User: A lysine on one strand of my target, a DUF3874 domain-containing protein from Parabacteroides, is surrounded by an aspartate, a tryptophan and a glutamate from a designed nanobody.

Target: MPVEEQLFFQYFRLPETGEQGELLPAAEILRRIEQRNKIKSGIRNMALFGRLLLKNNVTKKHTKTGNYYHVIEI

Starting nanobody: QVQLVESGGGLVQAGGSLRLSCAASGFTDDVWRMEWYRQAPGKEREGLALIYTEGHGTRYADSVKGRFTISRDNAKNTVYLQMNSLKPEDTAVYYCNVWEVDPDVNLHPYWGQGTQVTVSA

Here is the predicted structure of the unmutated complex.
């Protein structure tokens, strides 16, 4: 499992039925991971990180301000 | 005005099937997520199934997996719940829940009035 996937699932999970969750851009997800993990991940490609989230069944919502991902922070 | 019109409820024998519909209209922003819930007398409201308008993601509560199927018709802005192998325990008021996403990416929920499903032994 890539480090980015491991970090994501350490701090986030997918919403289930009845759960509201949050819609967050990939950059905000990464910012929260780095803030809690006390390290810089070195990730600079948000499009690649976003595709990695989709590979892991995170639902995307396209908006005027970009792509948002439906998640629950643990 | 936002309107959610639920239909398809009624009385059915155990082992039977029903198809619920929820027609959504009057939204000025993106309808993003649609769900079905139910509530039996004296019980907490239970989330059953969800579907997103982007992608093809669906999720189900364990209590209905394999028996219920959520689907939608994008052209009609309508969400469906196909309920098979119904049991008396499925007796409840069934609610449609729809989420709108505004331009600031705020989430706004809307609820239908509910439709009664009664499953007789």
């Amino acid at each position: 499992m890539p480090v980015e996937e491991q970090l994501f699932f350490q701090y986030f999970r997918l919403p289930e039925t009845g759960e509201q969750g949050e819609l967050l851009p990939a950059a905000e997800i990464l910012r929260r991971i780095e803030q809690r993990n006390k390290i810089k991940s070195g990730i600079r490609n948000m499009a690649l990180f976003g595709r990695l989230l989709l590979k892991n069944n995170v639902t995307k919502k396209h908006t005027k301000t970009g792509n948002y991902y439906h998640v629950i922070e643990i | 005005q936002v309107q959610l019109v639920e239909s398809g409820g009624g009385l059915v024998q155990a082992g039977g099937s029903l198809r619920l519909s929820c027609a959504a209209s009057g939204f000025t922003d993106d309808v993003w997520r649609m769900e079905w819930y139910r509530q039996a007398p004296g019980k907490e409201r239970e989330g059953l199934a969800l579907i997103y308008t982007e992608g093809h993601g669906t999720r189900y509560a364990d209590s209905v997996k394999g028996r219920f199927t959520i689907s939608r018709d994008n052209a009609k802005n309508t969400v469906y719940l196909q309920m098979n192998s119904l049991k008396p325990e499925d007796t409840a008021v069934y609610y449609c829940n729809v989420w709108e996403v505004d331009p600031d990416v705020n989430l706004h929920p809307y609820w239908g009035q509910g439709t009664q499903v009664t499953v007789s032994a």

What does the site look like?

Expert: Every structure and outcome here is a prediction, with no measured binding behind it. Numbering runs sequentially along each chain, without an antibody scheme. That lysine is the target's Lys61, which shares a patch of strands with Leu23, Tyr68 and His70, beside a loop running from Leu14 to Gly21. Each step is compared with the current lead, initially your starting nanobody.

User: The first step puts alanine in place of Val101 and isoleucine in place of Leu107. Both original CDR3 residues rest on the target's Leu23. What is the consequence for binding?

Expert: Reduced binding is predicted. Ala101 touches the target's Lys61 instead, Ile107 reaches its Gln20 and Leu23, and the binder's Asp30 and Glu54 stop packing against Lys61. Looser packing may be responsible, but the two mutations can't be separated here.

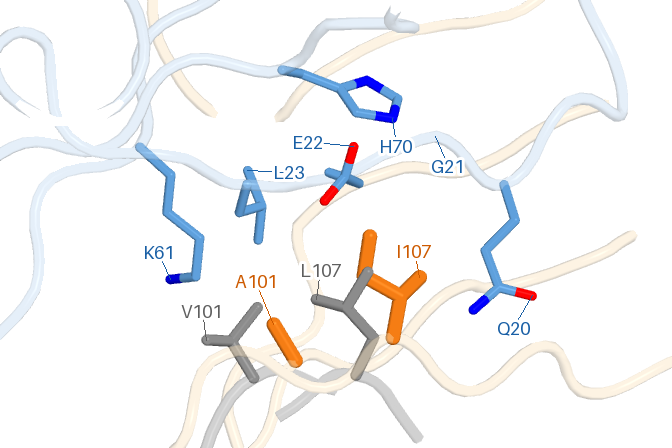
Alanine in place of Val101 and isoleucine in place of Leu107 near the target's Leu23 and Lys61, with old side chains gray, new ones orange and target residues blue. Only one of the repeated predictions is pictured each time, with dashes for its possible hydrogen bonds; the discussion ignores those that don't recur across predictions.

User: Next come aspartate in place of Tyr52 and tyrosine in place of Leu107. Tyr52, in CDR2, lies against the target's Thr59 and His70 and hydrogen-bonds to the latter; Leu107 meets its Leu23. Which way does affinity shift?

Expert: Sharply downward, by prediction, with no reliable placement of the binder. Aspartate lacks tyrosine's ring and reach, though added bulk at 107 could also contribute.

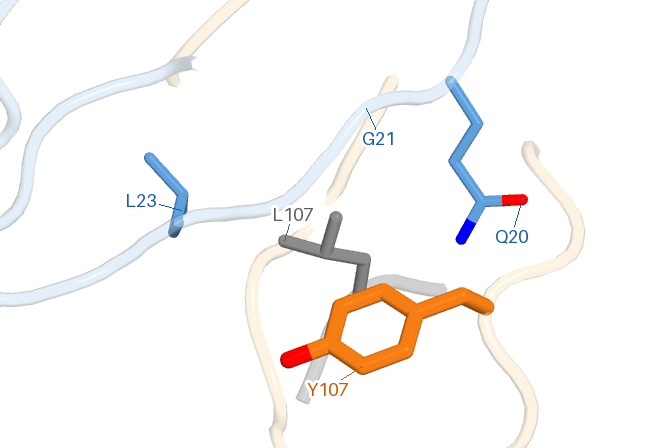
Tyrosine in place of Leu107, overlaid on the earlier pose beside the target's Gln20 and Leu23.

User: Take tyrosine in place of Leu48, alanine in place of Val105 and isoleucine in place of Leu107. Framework Leu48 grazes the target's Thr17, Val105 touches its Leu23 and Tyr68, and Leu107 its Leu23. Verdict?

Expert: Beneficial in the model, so all three carry forward. Tyr48 still grazes Thr17, Ala105 keeps Tyr68 and Ile107 keeps Leu23. The binder's Trp32, Trp99 and Val101 gain contact with the target's Thr59, His70 and Lys61, respectively. CDR3 may settle more snugly, but no single mutation can take the credit.

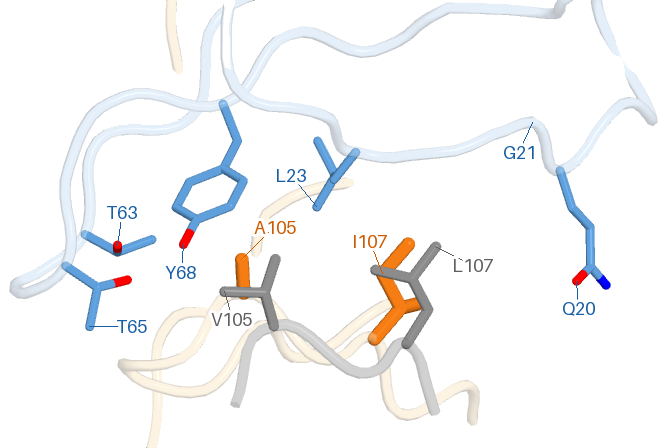
Alanine in place of Val105 and isoleucine in place of Leu107, near the target's Leu23 and Tyr68.

User: Val101 now sits against the target's Leu23 and Lys61. Where does alanine in place of Val101, alone, land relative to the current lead?

Expert: Far below it in predicted binding. Alanine only skims those residues, and the backbone of the binder's Pro103 loses a hydrogen bond to the target's Thr63. Valine's branches probably help seat the loop in this design.

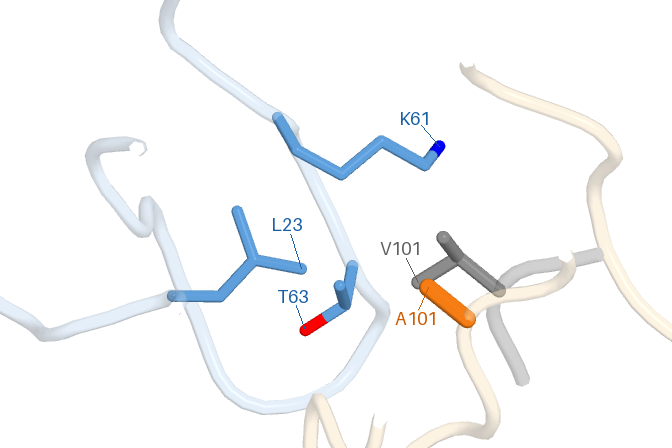
Alanine in place of Val101, beside the target's Leu23, Lys61 and Thr63.

User: Would threonine in place of Tyr52, lysine in place of Ala105 and alanine in place of Ile107 hurt? The originals contact the target's Thr59 and His70, its Tyr68, and its Leu23, respectively.

Expert: Yes, they are predicted to hurt badly, leaving the binding arrangement uncertain. Losing a ring, adding a charge and trimming a hydrophobic side chain could each play a part.

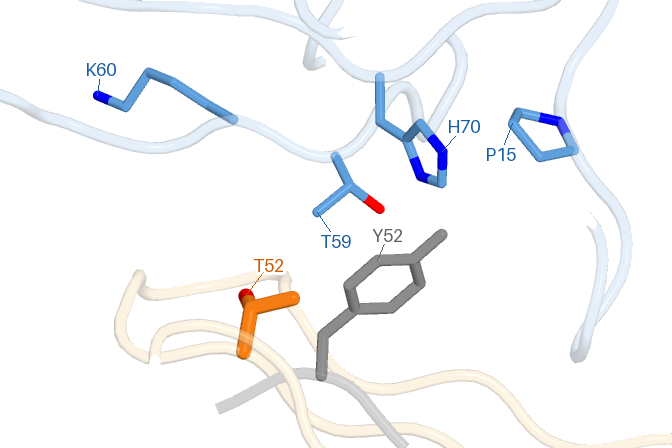
Threonine in place of Tyr52, near the target's Thr59 and His70.

User: Trp99 in CDR3 leans on the target's Gln20 and His70. Does asparagine in place of Trp99 make the binder stick better?

Expert: Yes, predicted binding improves, and this becomes the current lead. Asn99 makes no lasting target contact, while the binder's Ile107 gains the target's Gln20 and its Trp32 loses Thr59. The contacts don't explain the gain; perhaps the large ring was crowding its neighbours.

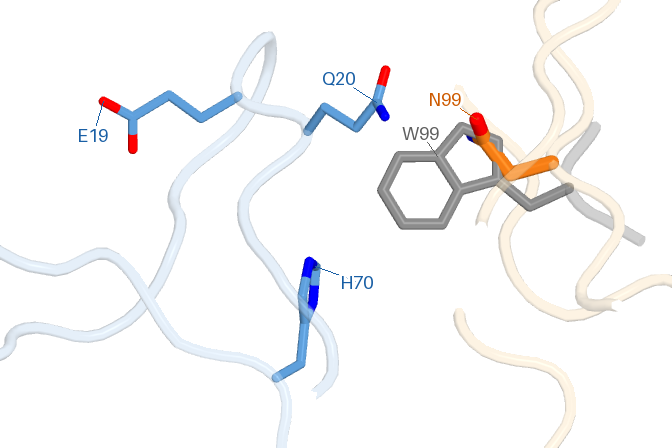
Asparagine in place of Trp99, near the target's Glu19, Gln20 and His70.

User: What follows from arginine in place of Tyr52 and isoleucine in place of Pro103? Tyr52 holds the target's Thr59 and His70, and Pro103's backbone hydrogen-bonds to its Thr63 and Thr65.

Expert: Greatly reduced binding is expected, and no dependable pose emerges. Flexible, charged arginine may be a poor substitute for the ring, and removing proline may loosen CDR3.

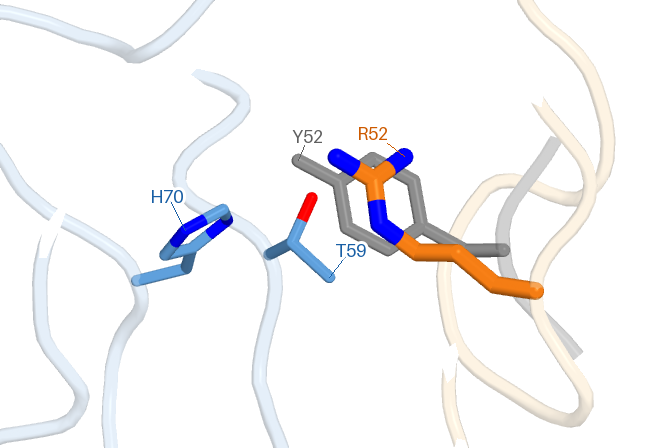
Arginine in place of Tyr52, beside the target's Thr59 and His70.

User: Consider arginine in place of Tyr48, isoleucine in place of Glu54 and glutamate in place of Asp102. Tyr48 and Asp102 brush the target's Thr17 and Thr63, respectively, while Glu54 forms a salt bridge with its Lys61. Which direction does affinity take?

Expert: It likely drops steeply, and the model cannot place the binder with confidence. Isoleucine cannot pair with lysine's charge, a plausible cause, though the other mutations aren't cleared.

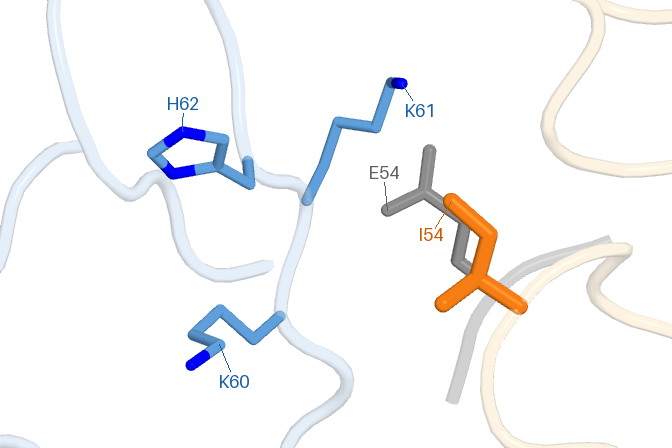
Isoleucine in place of Glu54, near the target's Lys60, Lys61 and His62.

User: And the verdict on phenylalanine in place of Tyr48, proline in place of Ala105 and threonine in place of Ile107? Tyr48 skims the target's Thr17, Ala105 meets its Leu23 and Tyr68, and Ile107 its Gln20 and Leu23.

Expert: Strongly detrimental, as computed, with no trustworthy pose to inspect. Proline could distort CDR3, and threonine offers Leu23 less hydrophobic surface.

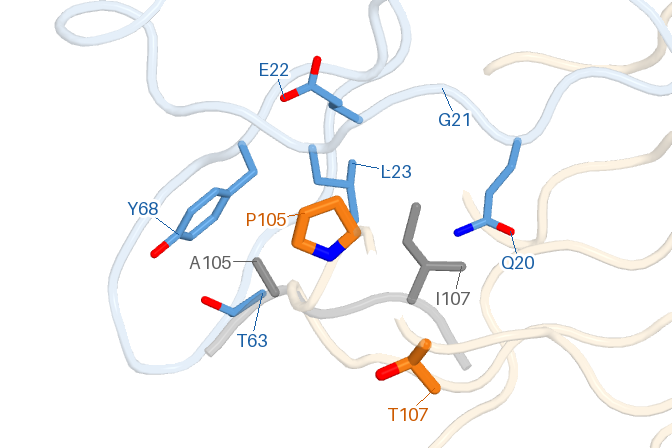
Proline in place of Ala105 and threonine in place of Ile107, overlaid on the earlier pose near the target's Gln20, Leu23 and Tyr68.

User: Where do tyrosine in place of Leu50 and proline in place of Tyr52 land? In CDR2, Leu50 touches the target's Thr17, and Tyr52 its Thr59 and His70.

Expert: Far below the current lead, by prediction. Tyr50 keeps Thr17, but Pro52 has no stable partner. The binder's Arg59, Val101 and Pro103 lose contacts with the target's Pro15, Lys61 and Thr63, respectively. Removing the ring at 52 may unsettle the wider interface.

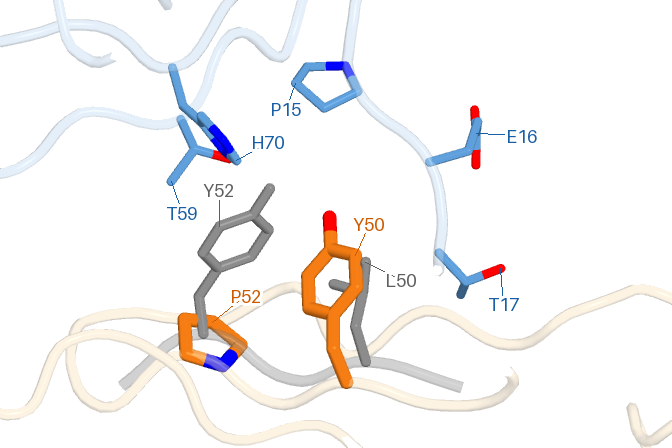
Tyrosine in place of Leu50 and proline in place of Tyr52, near the target's Thr17, Thr59 and His70.

User: Would asparagine in place of Tyr52 and serine in place of Asp102 hurt? Tyr52 engages the target's Thr59 and His70, while Asp102 hardly reaches its Thr63.

Expert: Yes, a large loss is predicted, and the pose is unresolved. Asparagine can hydrogen-bond but is probably too short to stand in for tyrosine; the serine's share is unknown.

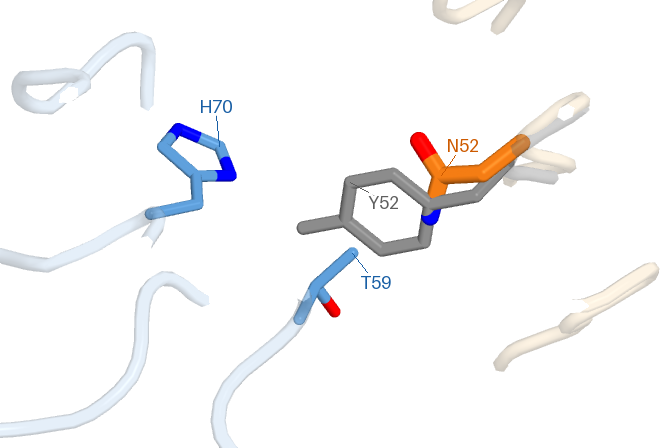
Asparagine in place of Tyr52, beside the target's Thr59 and His70.

User: Do leucine in place of Tyr48 and tyrosine in place of Leu50 make it stick better? Tyr48 grazes the target's Thr17, and Leu50 rests against it.

Expert: Yes, modelled binding improves, and both enter the current lead. The restored Leu48 still just grazes Thr17. Tyr50 spreads across the target's Pro15, Glu16 and Thr17 and hydrogen-bonds to Pro15's backbone. The binder's Arg59 gives up its own bond there and settles against Glu16 and Thr17. Fuller coverage of this loop is the likely reason, although neither mutation is tested alone.

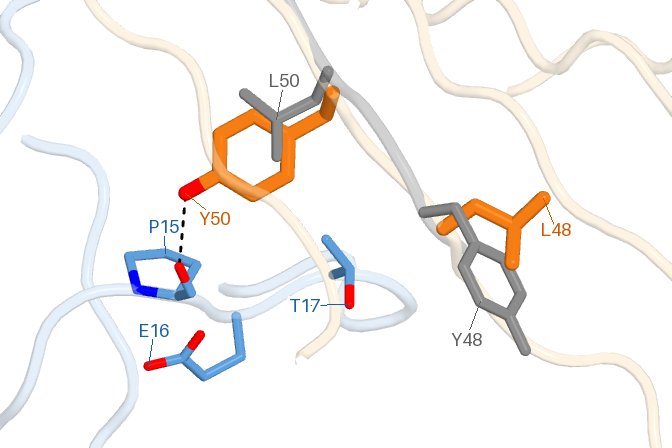
Leucine in place of Tyr48 and tyrosine in place of Leu50, by the target's Pro15, Glu16 and Thr17.

User: What happens with lysine in place of Glu54 and threonine in place of Val101? Glu54 pairs with the target's Lys61, and Val101 contacts its Leu23 and Lys61.

Expert: Predicted binding is much reduced. Lys54 finds no steady partner, Thr101 hydrogen-bonds to Lys61 but leaves Leu23, and the binder's Pro103 loses its bonds to the target's Thr63 and Thr65. The new bond apparently cannot offset the charge reversal and lost packing.

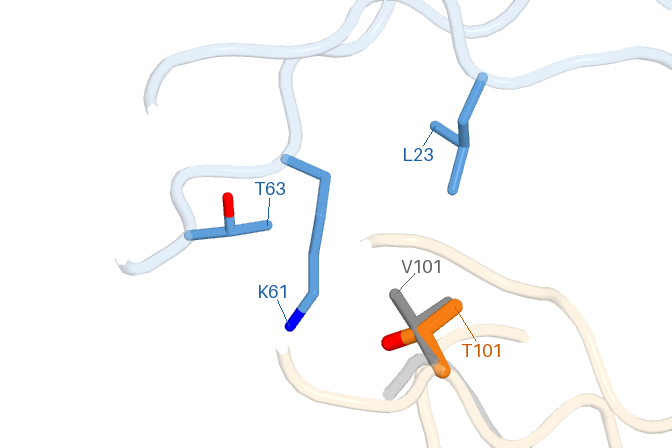
Threonine in place of Val101, beside the target's Leu23, Lys61 and Thr63.

User: Framework Gly47 hydrogen-bonds through its backbone to the target's Thr17. Which way does asparagine in place of Gly47 move affinity?

Expert: Far downward in the prediction, with no convincing pose. Glycine probably permits a close approach to the target's loop that asparagine's side chain obstructs.

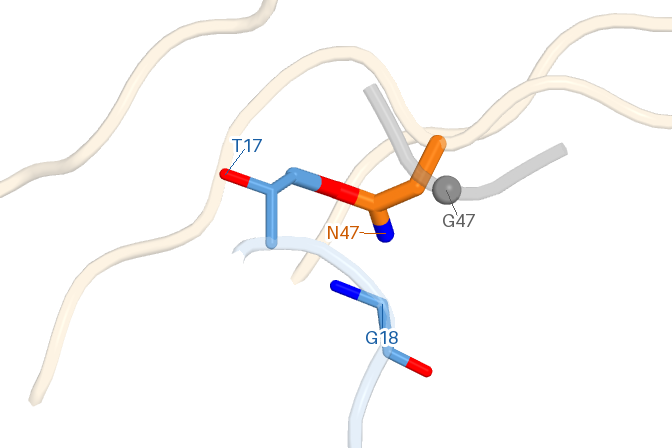
Asparagine in place of Gly47, near the target's Thr17 and Gly18.

User: Verdict on alanine in place of Val101 with arginine in place of Asn106? Val101 touches the target's Leu23 and Lys61; Asn106 has no regular target contact.

Expert: Neutral, as predicted, so the current lead stays. Ala101 only skims those residues, and Arg106 finds no lasting partner. The contacts don't explain why alanine is tolerated now. Arginine or the mutations adopted since may compensate, so valine's value seems to depend on context.

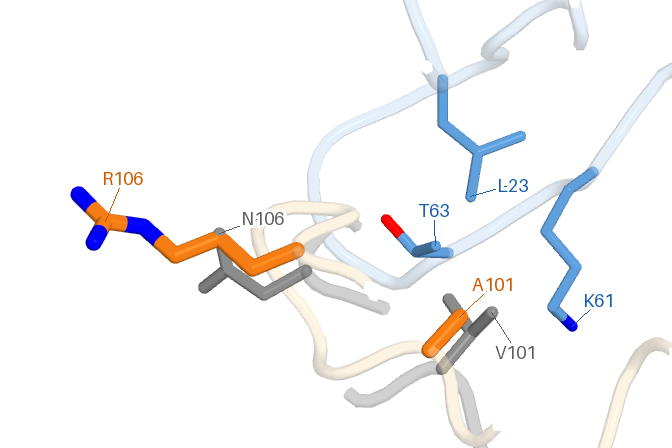
Alanine in place of Val101 and arginine in place of Asn106, with the target's Leu23, Lys61 and Thr63.

User: Where do tyrosine in place of Val101, lysine in place of Pro103 and valine in place of Ala105 land? Val101 meets the target's Leu23 and Lys61, Pro103 its Thr63, Lys64 and Thr65, and Ala105 its Leu23 and Tyr68.

Expert: Far below the current lead in the model. Tyr101 adds Thr63 and Val105 keeps alanine's partners, but Lys103 holds none of proline's. The binder's Ile107 gains contacts with the target's Gln20 and Glu22, while its Arg59 stops packing against Glu16. Losing the proline's anchorage may outweigh the added contacts.

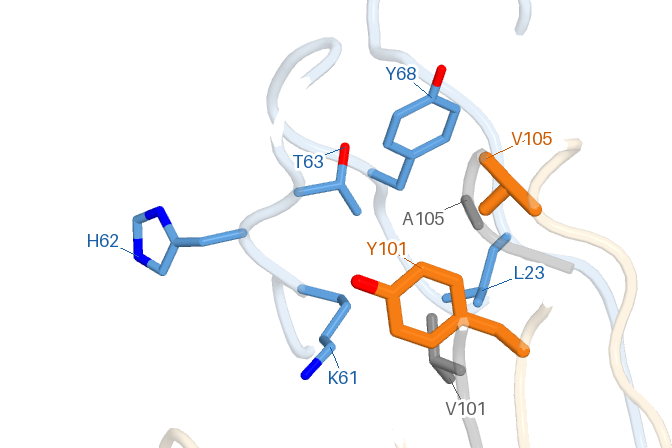
Tyrosine in place of Val101 and valine in place of Ala105, near the target's Leu23, Lys61, Thr63 and Tyr68.

User: Would asparagine in place of Glu54, the salt-bridge partner of the target's Lys61, hurt?

Expert: Yes, it is predicted to hurt. Asn54 merely brushes the target's Thr59 and Lys60, and the binder's Pro103 loses its bond to Thr63. As a lone mutation, this suggests that glutamate's charge and reach matter.

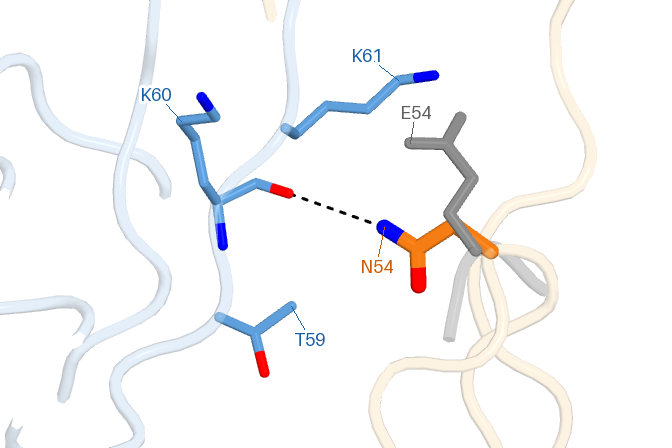
Asparagine in place of Glu54, near the target's Thr59, Lys60 and Lys61.

User: Does tryptophan in place of Tyr52, which lies against the target's Thr59 and hydrogen-bonds to its His70, make the binder stick better?

Expert: No, predicted binding is far worse, and no credible pose remains. An aromatic ring alone seems insufficient: tryptophan is bulkier and lacks tyrosine's hydroxyl.

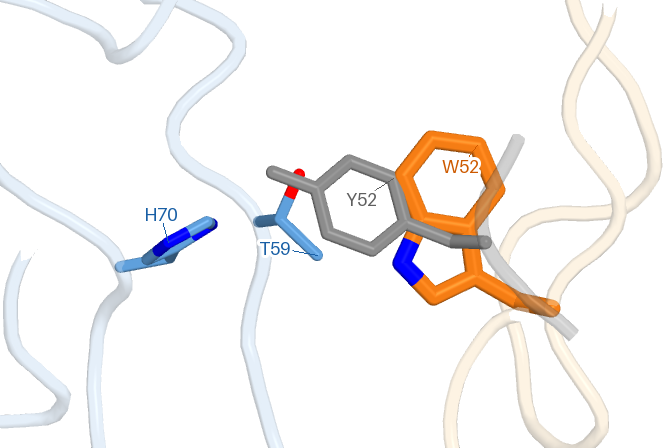
Tryptophan in place of Tyr52, beside the target's Thr59 and His70.

User: Which design comes out best, and what does this target want?

Expert: The best has tyrosine in place of Leu50, asparagine in place of Trp99, alanine in place of Val105 and isoleucine in place of Leu107. It is predicted to bind far better than the start, with a confidently modelled interface.

Final nanobody: QVQLVESGGGLVQAGGSLRLSCAASGFTDDVWRMEWYRQAPGKEREGLAYIYTEGHGTRYADSVKGRFTISRDNAKNTVYLQMNSLKPEDTAVYYCNVNEVDPDANIHPYWGQGTQVTVSA

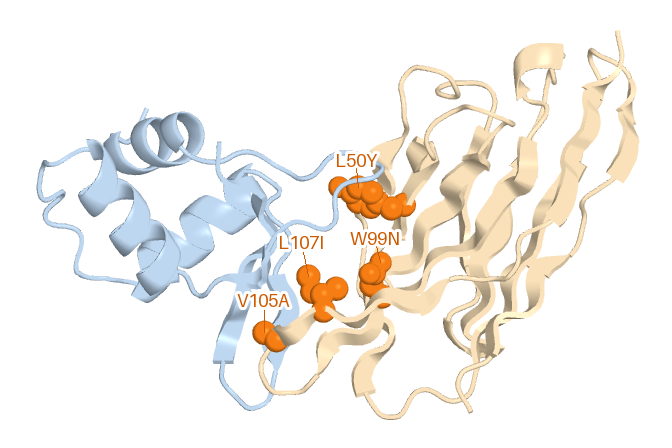
The final complex, with the target pale blue, the binder pale orange and side chains that differ from the start as orange spheres.

On the target's strands, the predictions favor tyrosine at binder position 52, against Thr59 and His70. Every variant replacing it fares far worse, though only tryptophan is tested alone. They also favor glutamate at 54 to pair with the target's Lys61, which the binder's Asp30 and Trp32 flank without ever being varied.

Along the target's Pro15 to Thr17, they favor tyrosine at binder position 50, seen with leucine at 48, and glycine at 47 for a close backbone approach.

In CDR3, they favor compact nonpolar side chains around the target's Leu23: the binder's Val101, Ala105 and Ile107, with Pro103 holding the target's Thr63 to Thr65. Asparagine is preferred to tryptophan at 99, despite making less contact.

The predictions argue against replacing the binder's Tyr52 or Gly47, or removing the negative charge at 54. Replacing its Pro103 or shrinking its Val101 also looks risky, though the first is never tested alone and the second is tolerated in one combination.